Client: My target is bacterial holo-[acyl-carrier-protein] synthase: MSTHKIKKPGIMVAGIGVDIVSVQRIRKLSEKWPLHFGNKIFTDAEIEYCTSKTGSAVFQSFAVRFAAKEAFKKALTAAGKNLFLNWKDVWVAHSKDDVPVLQFSNRLKNETAHWRFHVSLSHESTVAVAVVLIETKD

My starting nanobody is: QVQLVESGGGLVRPGGSLRLSCAASGSITDLFVVGWYRQAPGKQRELVARILYTGYTYYADSVKGRFTISRDNAKNAVYLQMNSLKPEDTAVYYCNAKALGALWLQYWGQGTQVTVSS

Predicted complex (target, then binder):
């Protein structure tokens, strides 16, 4: 009987989500519902960061953060989680190395504690995209 | 169109204090974010402090612990309290704002001189 190598479970993708956002859509949202834009969608830290920019860069920065929130929701759905999410429950921050990371409200941390989340962002003058990947911790 | 008017600048000795104020032509509740910038002769304009309509504040490292930005809706003004002033704080101080619904635009006041000198 040959010994066979027991294959350990590898890191598994539990879900993936992608979202594409028009920069002009974000600008129009900020014009049409300015209080909703600030009060409901973006954290104070996101607003401070994005409004430190000028011109269209303001809206590119908001658009990619909006895309990240949407991509996160899609990734959770793909992972079989149907959570009620407020827009401010998840946001983009930066690690020490200036790499984008997701941060979560305390409520959301407790409900997703067994996963790791990864985010990648890209944008240009008219379009922003975000990808969120959920992997198992074990 | 938003017009901003700064006041409260002046001459003060090192270690002294000044309070700058920024008034808007309309209600400051229409301002999404207000900031103070400063420009010394021969230097570029630099951020000092910002306050969001929510009250969230941000400070440049050079002024943390010495300067406090605040807003007072009843007095319709944004303030910069400057304590422990140093000669390197000498500059023209400008109020800047982005209005609700017009975040791609920014508005500047004409500035107020602050001079810290013995």
């Amino acid at each position: 009987m040959s010994t066979h190598k027991i294959k350990k479970p590898g890191i598994m993708v539990a879900g993936i989500g992608v979202d594409i956002v028009s920069v002009q859509r974000i600008r129009k949202l900020s014009e049409k519902w300015p209080l909703h834009f600030g009060n409901k969608i973006f954290t104070d830290a996101e607003i401070e960061y994005c409004t430190s920019k000028t011109g269209s860069a303001v809206f590119q920065s908001f658009a990619v953060r909006f895309a990240a929130k949407e991509a996160f929701k899609k990734a959770l759905t793909a992972a079989g989680k149907n959570l009620f999410l407020n827009w401010k429950d998840v946001w983009v921050a930066h690690s020490k190395d200036d790499v984008p990371v997701l941060q979560f409200s305390n409520r959301l941390k407790n409900e997703t504690a067994h996963w790791r989340f990864h985010v990648s962002l890209s944008h240009e003058s008219t379009v922003a995209v975000a990808v969120v990947l959920i992997e198992t911790k074990d | 169109q938003v017009q901003l008017v700064e006041s409260g600048g002046g001459l003060v000795r090192p270690g002294g204090s000044l309070r700058l104020s920024c008034a808007a032509s309309g209600s400051i509740t229409d301002l999404f974010v207000v900031g103070w910038y400063r420009q010394a002769p021969g230097k570029q304009r630099e951020l000092v402090a910002r306050i969001l309509y929510t009250g969230y504040t941000y400070y440049a490292d050079s002024v943390k612990g010495r300067f406090t930005i605040s807003r007072d809706n009843a007095k319709n003004a944004v303030y910069l309290q400057m304590n422990s002033l140093k000669p390197e704080d000498t500059a023209v101080y400008y109020c800047n704002a982005k209005a609700l619904g017009a975040l791609w635009l920014q508005y500047w006041g004409q500035g107020t001189q602050v001079t810290v000198s013995s």

How does it sit?

Consultant: The structures and binding effects here all come from computation, not measurement, and numbering runs sequentially along each chain. The nanobody lies across a mostly helical surface. Its CDR2 meets the target's acidic D44 and E48, with a salt bridge from binder R50 to E48. F32 in CDR1 rests on target I47 and T51, while CDR3 reaches target P34, L35, R27, E31 and F59.

Client: I'm deciding whether to order Y53->F/Y56->W/A102->F. In CDR2, Y53 hydrogen-bonds to target N39 and Y56 lies against D44, A45 and E48. A102 in CDR3 has no steady contact. Better or worse?

Consultant: Worse; predicted binding drops sharply. F53 trades hydrogen bonds for packing against target L35, G38 and N39, and W56 loses A45. F102 reaches target E31, which binder W104 gives up. No single change can be blamed.

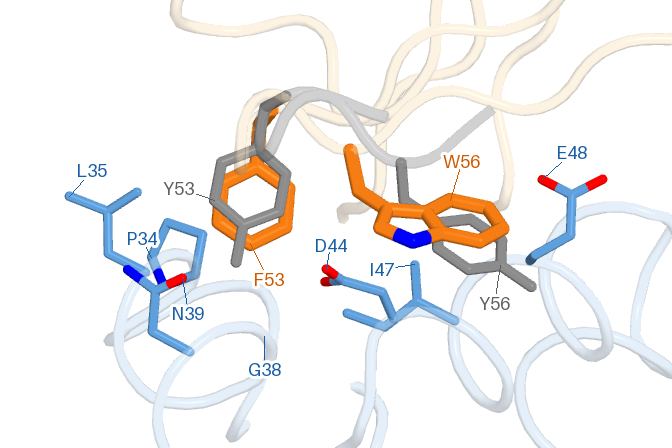
Y53->F and Y56->W near target L35, N39, D44 and E48, with old side chains gray, new ones orange and target residues blue. The close-ups each come from a single predicted structure, whose polar contacts are dashed; the text counts only contacts that most of the models share.

Client: Is Y53->Q/L100->V a stronger binder? Y53 bonds to target N39, and L100 in CDR3 touches P34 and L35.

Consultant: No, it's predicted to be weaker. Q53 finds no steady partner, V100 only grazes target P34, and binder W104 loses E31. Both new side chains are smaller and probably cover too little surface.

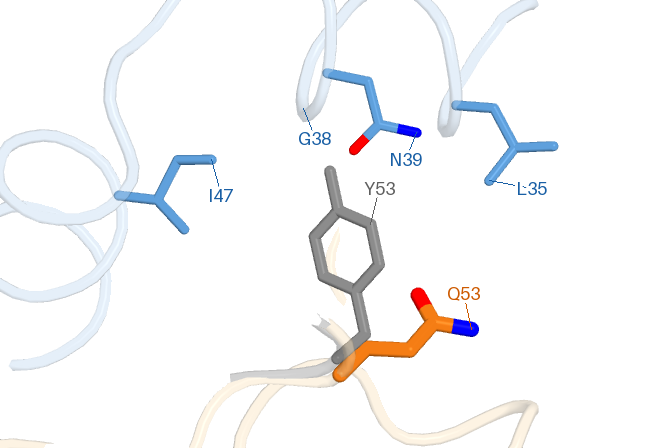
Y53->Q beside target L35, G38 and N39.

Client: Would Y56->W/W104->F outcompete the working design, still my original? Y56 covers target D44, A45 and E48, and W104 in CDR3 touches R27, E31 and F59.

Consultant: No, it's expected to lose by a wide margin. W56 loses A45, and F104 moves to target T51, V58 and F62. Binder L100 and L103 let go of target L35 and F59, so disturbed CDR3 packing may contribute.

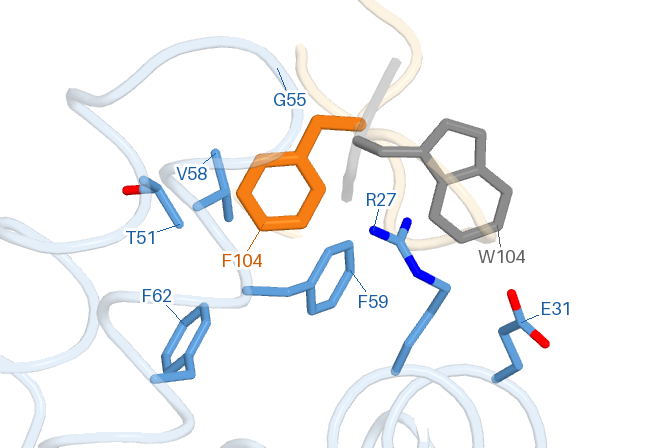
W104->F among target R27, E31, T51, V58, F59 and F62.

Client: Would Y53->F/Y58->K/A102->F bind less well? Y53 bonds to target N39, Y58 in CDR2 leans on E48, and A102 has no partner.

Consultant: No, it's predicted to bind better, and it becomes the working design. K58 adds a salt bridge to target E48, F53 lies against L35, G38 and N39, and F102 makes no steady contact. The first variant shared both phenylalanines, so the new charge pair is a plausible explanation, though it isn't tested alone.

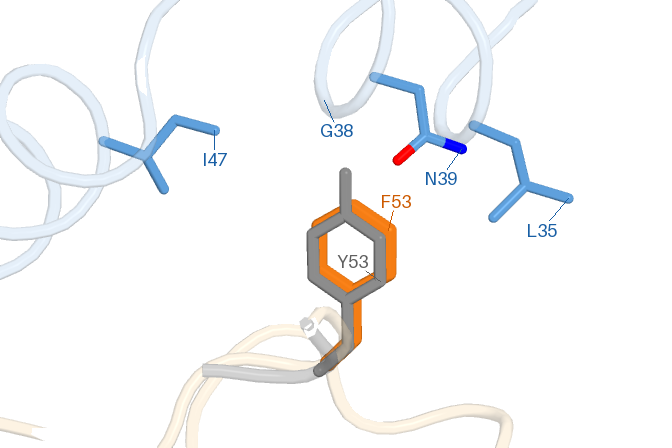
Y53->F next to target L35, G38 and N39.

Client: Should I order G101->D? This CDR3 glycine just brushes target S30, E31 and P34.

Consultant: Predicted binding is far worse, and the variant has no reliable placement on the target. Aspartate may crowd a close approach, repel target E31 or prevent a backbone shape that glycine allows.

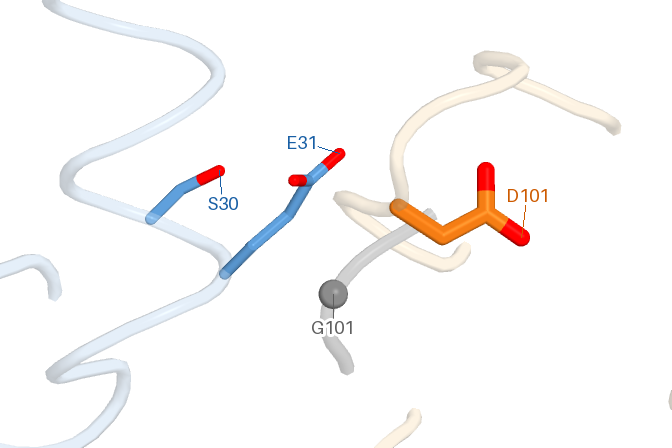
G101->D by target S30 and E31.

Client: Is R50->L stronger? R50 in CDR2 makes a salt bridge with target E48 and hydrogen bonds to T51 and the nearby backbone.

Consultant: No, weaker in the prediction. L50 still touches E48, but the pose shifts, and binder Y56 and K98 lose contacts. Leucine offers neither charge nor side-chain hydrogen bonds, and new packing by binder F32 and L100 apparently doesn't compensate.

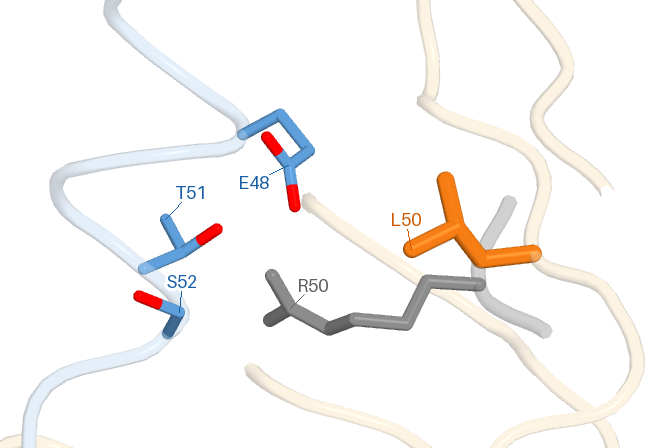
R50->L facing target E48, T51 and S52.

Client: Would T54->R/L103->I/W104->L outcompete the working design? Binder T54 in CDR2 hydrogen-bonds to target D44. In CDR3, L103 touches target F59, and W104 touches R27, E31 and F59.

Consultant: No, it would be expected to lose badly. R54 forms a salt bridge with D44 but nears the like-charged target K88. I103 turns to R27, and L104 only skims V58. Repulsion and the lost packing around F59 could both outweigh the bridge.

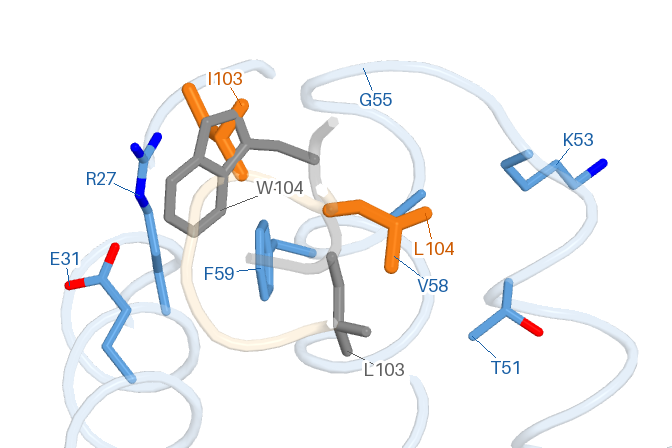
W104->L and L103->I near target R27, E31, V58 and F59.

Client: Would L103->V alone bind less well? The leucine rests against target F59.

Consultant: Yes, much less well, by prediction. V103 hardly reaches target T51 or F59, binder W104 loses R27, and binder K98 loses its bond to the target's K53 backbone. A shorter, beta-branched residue seems to unsettle the loop around it.

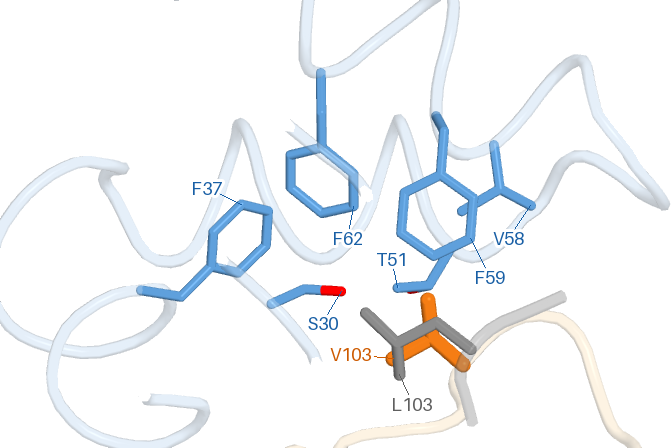
L103->V near target T51, V58 and F59.

Client: I'm considering ordering Y56->W alone. The tyrosine now contacts target D44 and E48. Better or worse?

Consultant: Neither; predicted binding is about the same, so Y56 stays. Tryptophan covers the same residues, suggesting either ring serves. It isn't harmful in itself here, although both earlier combinations containing it fared poorly.

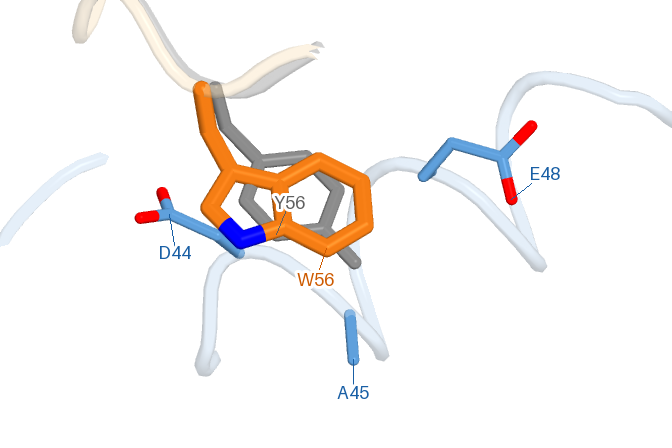
Y56->W over target D44, A45 and E48.

Client: Is F32->I/W104->F stronger? F32 touches target G38, I47 and T51, and W104 touches R27, E31 and F59.

Consultant: Yes, it's predicted to be stronger, and both changes carry forward. The pose shifts: I32 meets target L35 and I47, F104 meets T51, V58 and F59, and binder L100 gains S30, F59 and F62. The smaller side chains may let the hydrophobic surfaces fit more closely. F104 also appeared in a much weaker variant, so its value probably depends on its surroundings.

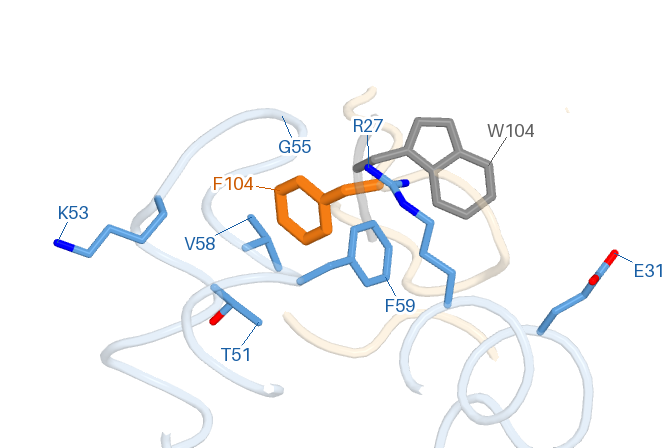
W104->F among target R27, E31, T51, V58 and F59.

Client: Would L103->F outcompete that? L103 now only grazes target R27 and F59.

Consultant: Plausibly not; the predictions look evenly matched, and L103 stays. The ring makes the same faint contacts, while binder L100 loses target S30. Extra bulk seems to find nothing to fill.

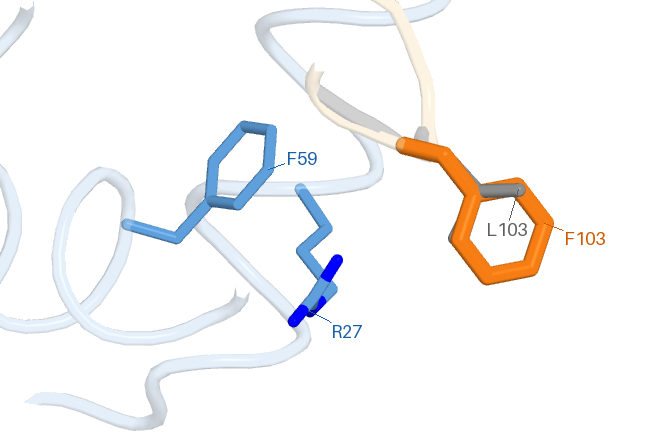
L103->F beside target R27 and F59.

Client: Would K98->T/L100->Q bind less well? K98 in CDR3 hydrogen-bonds to the target's T51 backbone, and L100 sits against S30, F59 and F62.

Consultant: Yes, less well in the model. T98 scarcely reaches T51, and Q100 moves to target P34 and L35, bonding to the L35 backbone. The backbones of binder G101 and F102 lose hydrogen bonds to target S30 and R27. A polar residue probably suits the aromatic patch poorly, though the shorter T98 may share the blame.

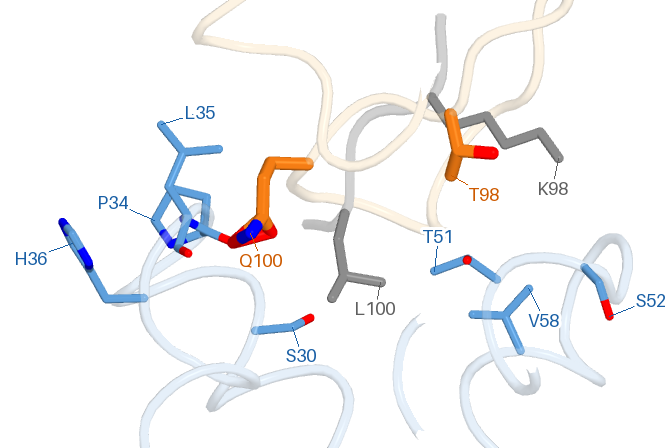
L100->Q and K98->T near target S30, P34, L35 and T51.

Client: Is I32->R worth ordering? The isoleucine lies against target L35 and I47.

Consultant: Predicted binding drops steeply. R32 keeps I47 and hydrogen-bonds to target N39 and the P34 and F37 backbones. However, binder F53 loses N39, and L100 loses S30 and F59. The new bonds probably don't repay burying a charge and displacing that packing.

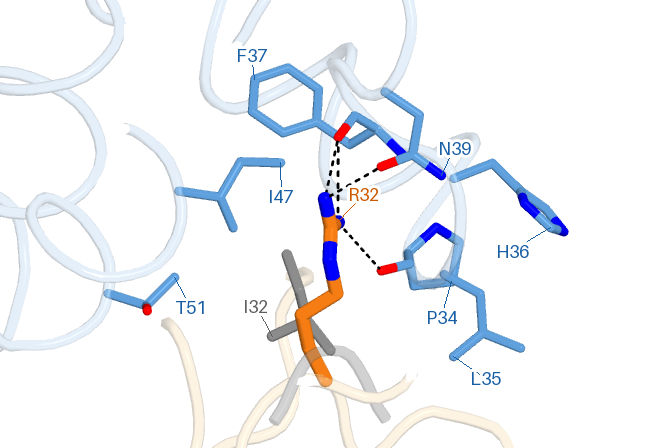
I32->R among target P34, L35, F37, N39 and I47.

Client: Is V33->A stronger? This CDR1 valine makes only slight contact with target T51.

Consultant: Yes, stronger as modelled, so it joins the working design. A33 has no steady target contact, but binder K98 now settles against T51. Trimming the valine may give the lysine room, an indirect gain.

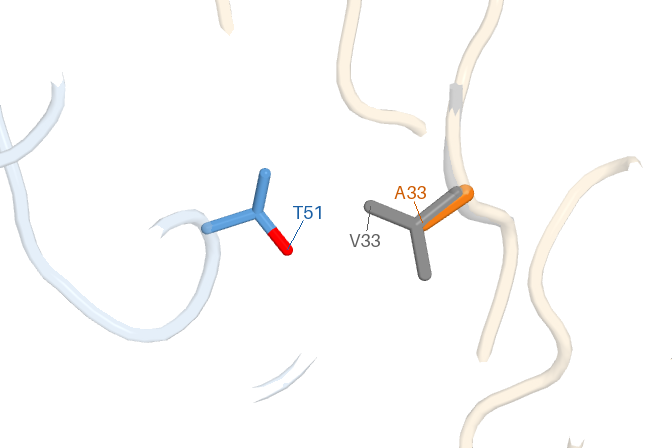
V33->A near target T51.

Client: Would Q106->E outcompete the working design? Q106 in CDR3 only brushes the target's T54.

Consultant: Plausibly not; they're predicted to be about level, so Q106 stays. E106 grazes target K53 and T54 without forming a salt bridge. The position is probably too peripheral for its charge to matter.

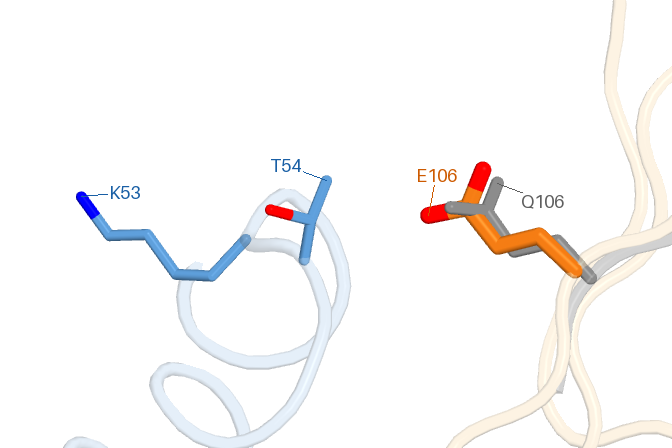
Q106->E beside target K53 and T54.

Client: Would Y56->R bind less well? Y56 spans target D44, A45 and E48.

Consultant: Yes, far less well, according to the prediction. R56 makes a salt bridge with D44 but abandons A45 and E48. Binder L52 loses target I47 and E48, and K98 loses its packing against T51. Even on this acidic patch, a broad ring appears more useful than another charge pair.

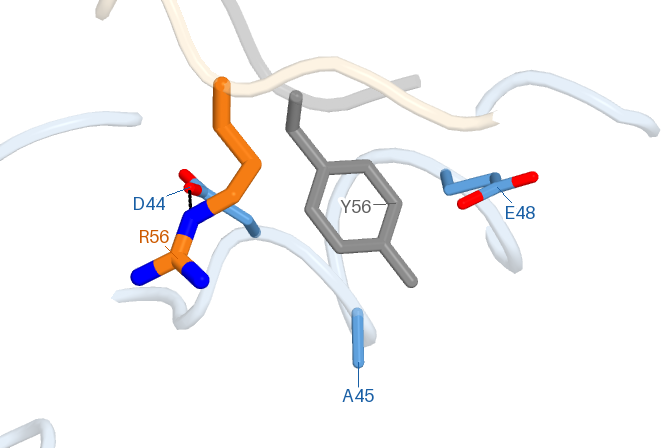
Y56->R at target D44, A45 and E48.

Client: What about ordering Y56->W on the present background, where Y56 covers target D44, A45 and E48?

Consultant: Predicted binding is about the same, and Y56 stays. W56 keeps those contacts, again suggesting that an aromatic face matters more than its exact size.

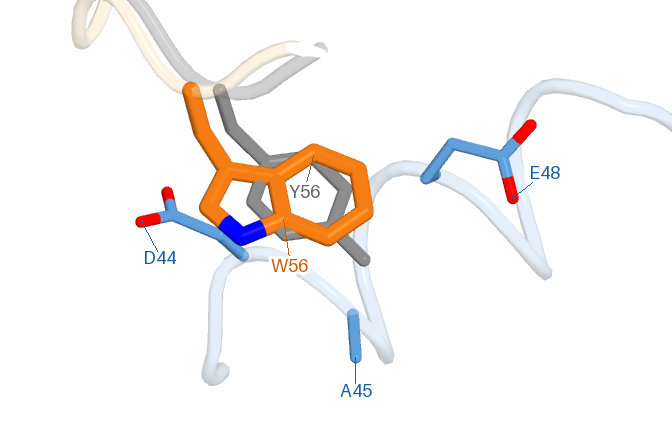
Y56->W against target D44, A45 and E48.

Client: Is L52->P/F53->N/F104->I stronger? L52 in CDR2 touches target D44, I47 and E48, F53 touches L35 and N39, and F104 touches T51, V58 and F59.

Consultant: No, it's predicted to be much weaker, with no dependable pose from which to read contacts. Proline may distort CDR2 while the other changes remove aromatic surface, but their effects can't be separated.

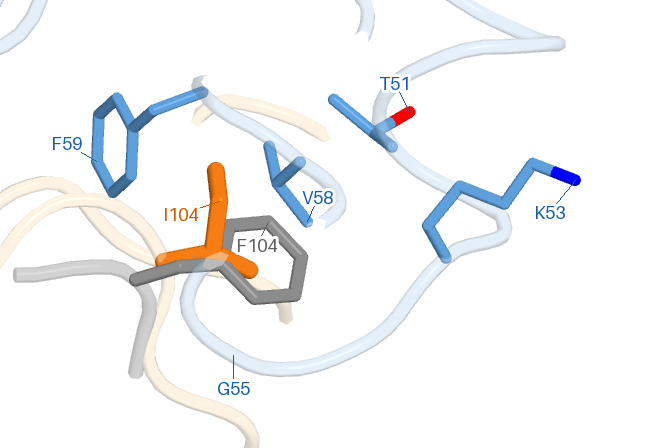
F104->I, with the variant laid onto the working design's pose, near target T51, V58 and F59.

Client: Which design comes out best overall?

Consultant: The one carrying F32->I/V33->A/Y53->F/Y58->K/A102->F/W104->F. It's predicted to bind far better than the start, with a confidently modelled interface. Its sequence is: QVQLVESGGGLVRPGGSLRLSCAASGSITDLIAVGWYRQAPGKQRELVARILFTGYTKYADSVKGRFTISRDNAKNAVYLQMNSLKPEDTAVYYCNAKALGFLFLQYWGQGTQVTVSS

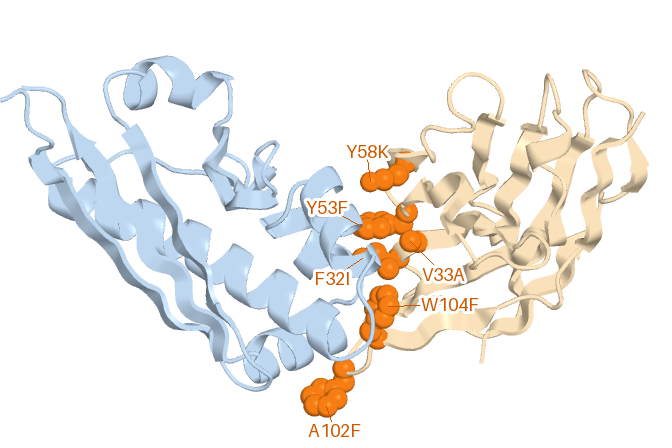
The whole final complex, with the target pale blue, the binder pale orange and side chains that differ from the start as orange spheres.

Client: So what does this target want from a binder?

Consultant: The predictions favor positive charge aimed at target E48, from binder R50 and K58. Beside it, they favor T54 hydrogen-bonding to target D44, with L52 and an aromatic residue at 56 covering the acidic stretch.

They also favor hydrophobic packing: binder I32 and F53 around target L35, and L100 and F104 around target V58, F59 and F62. Binder K98 holds target T51, apparently helped by a small residue at 33. G101 and F102 make backbone hydrogen bonds to target S30 and R27, and 103 tolerates leucine or phenylalanine.

They disfavor aspartate at binder position 101, valine at 103, leucine at 50, and arginine at 32 or 56. A new salt bridge or hydrogen bond tends not to help when it costs the packing around it.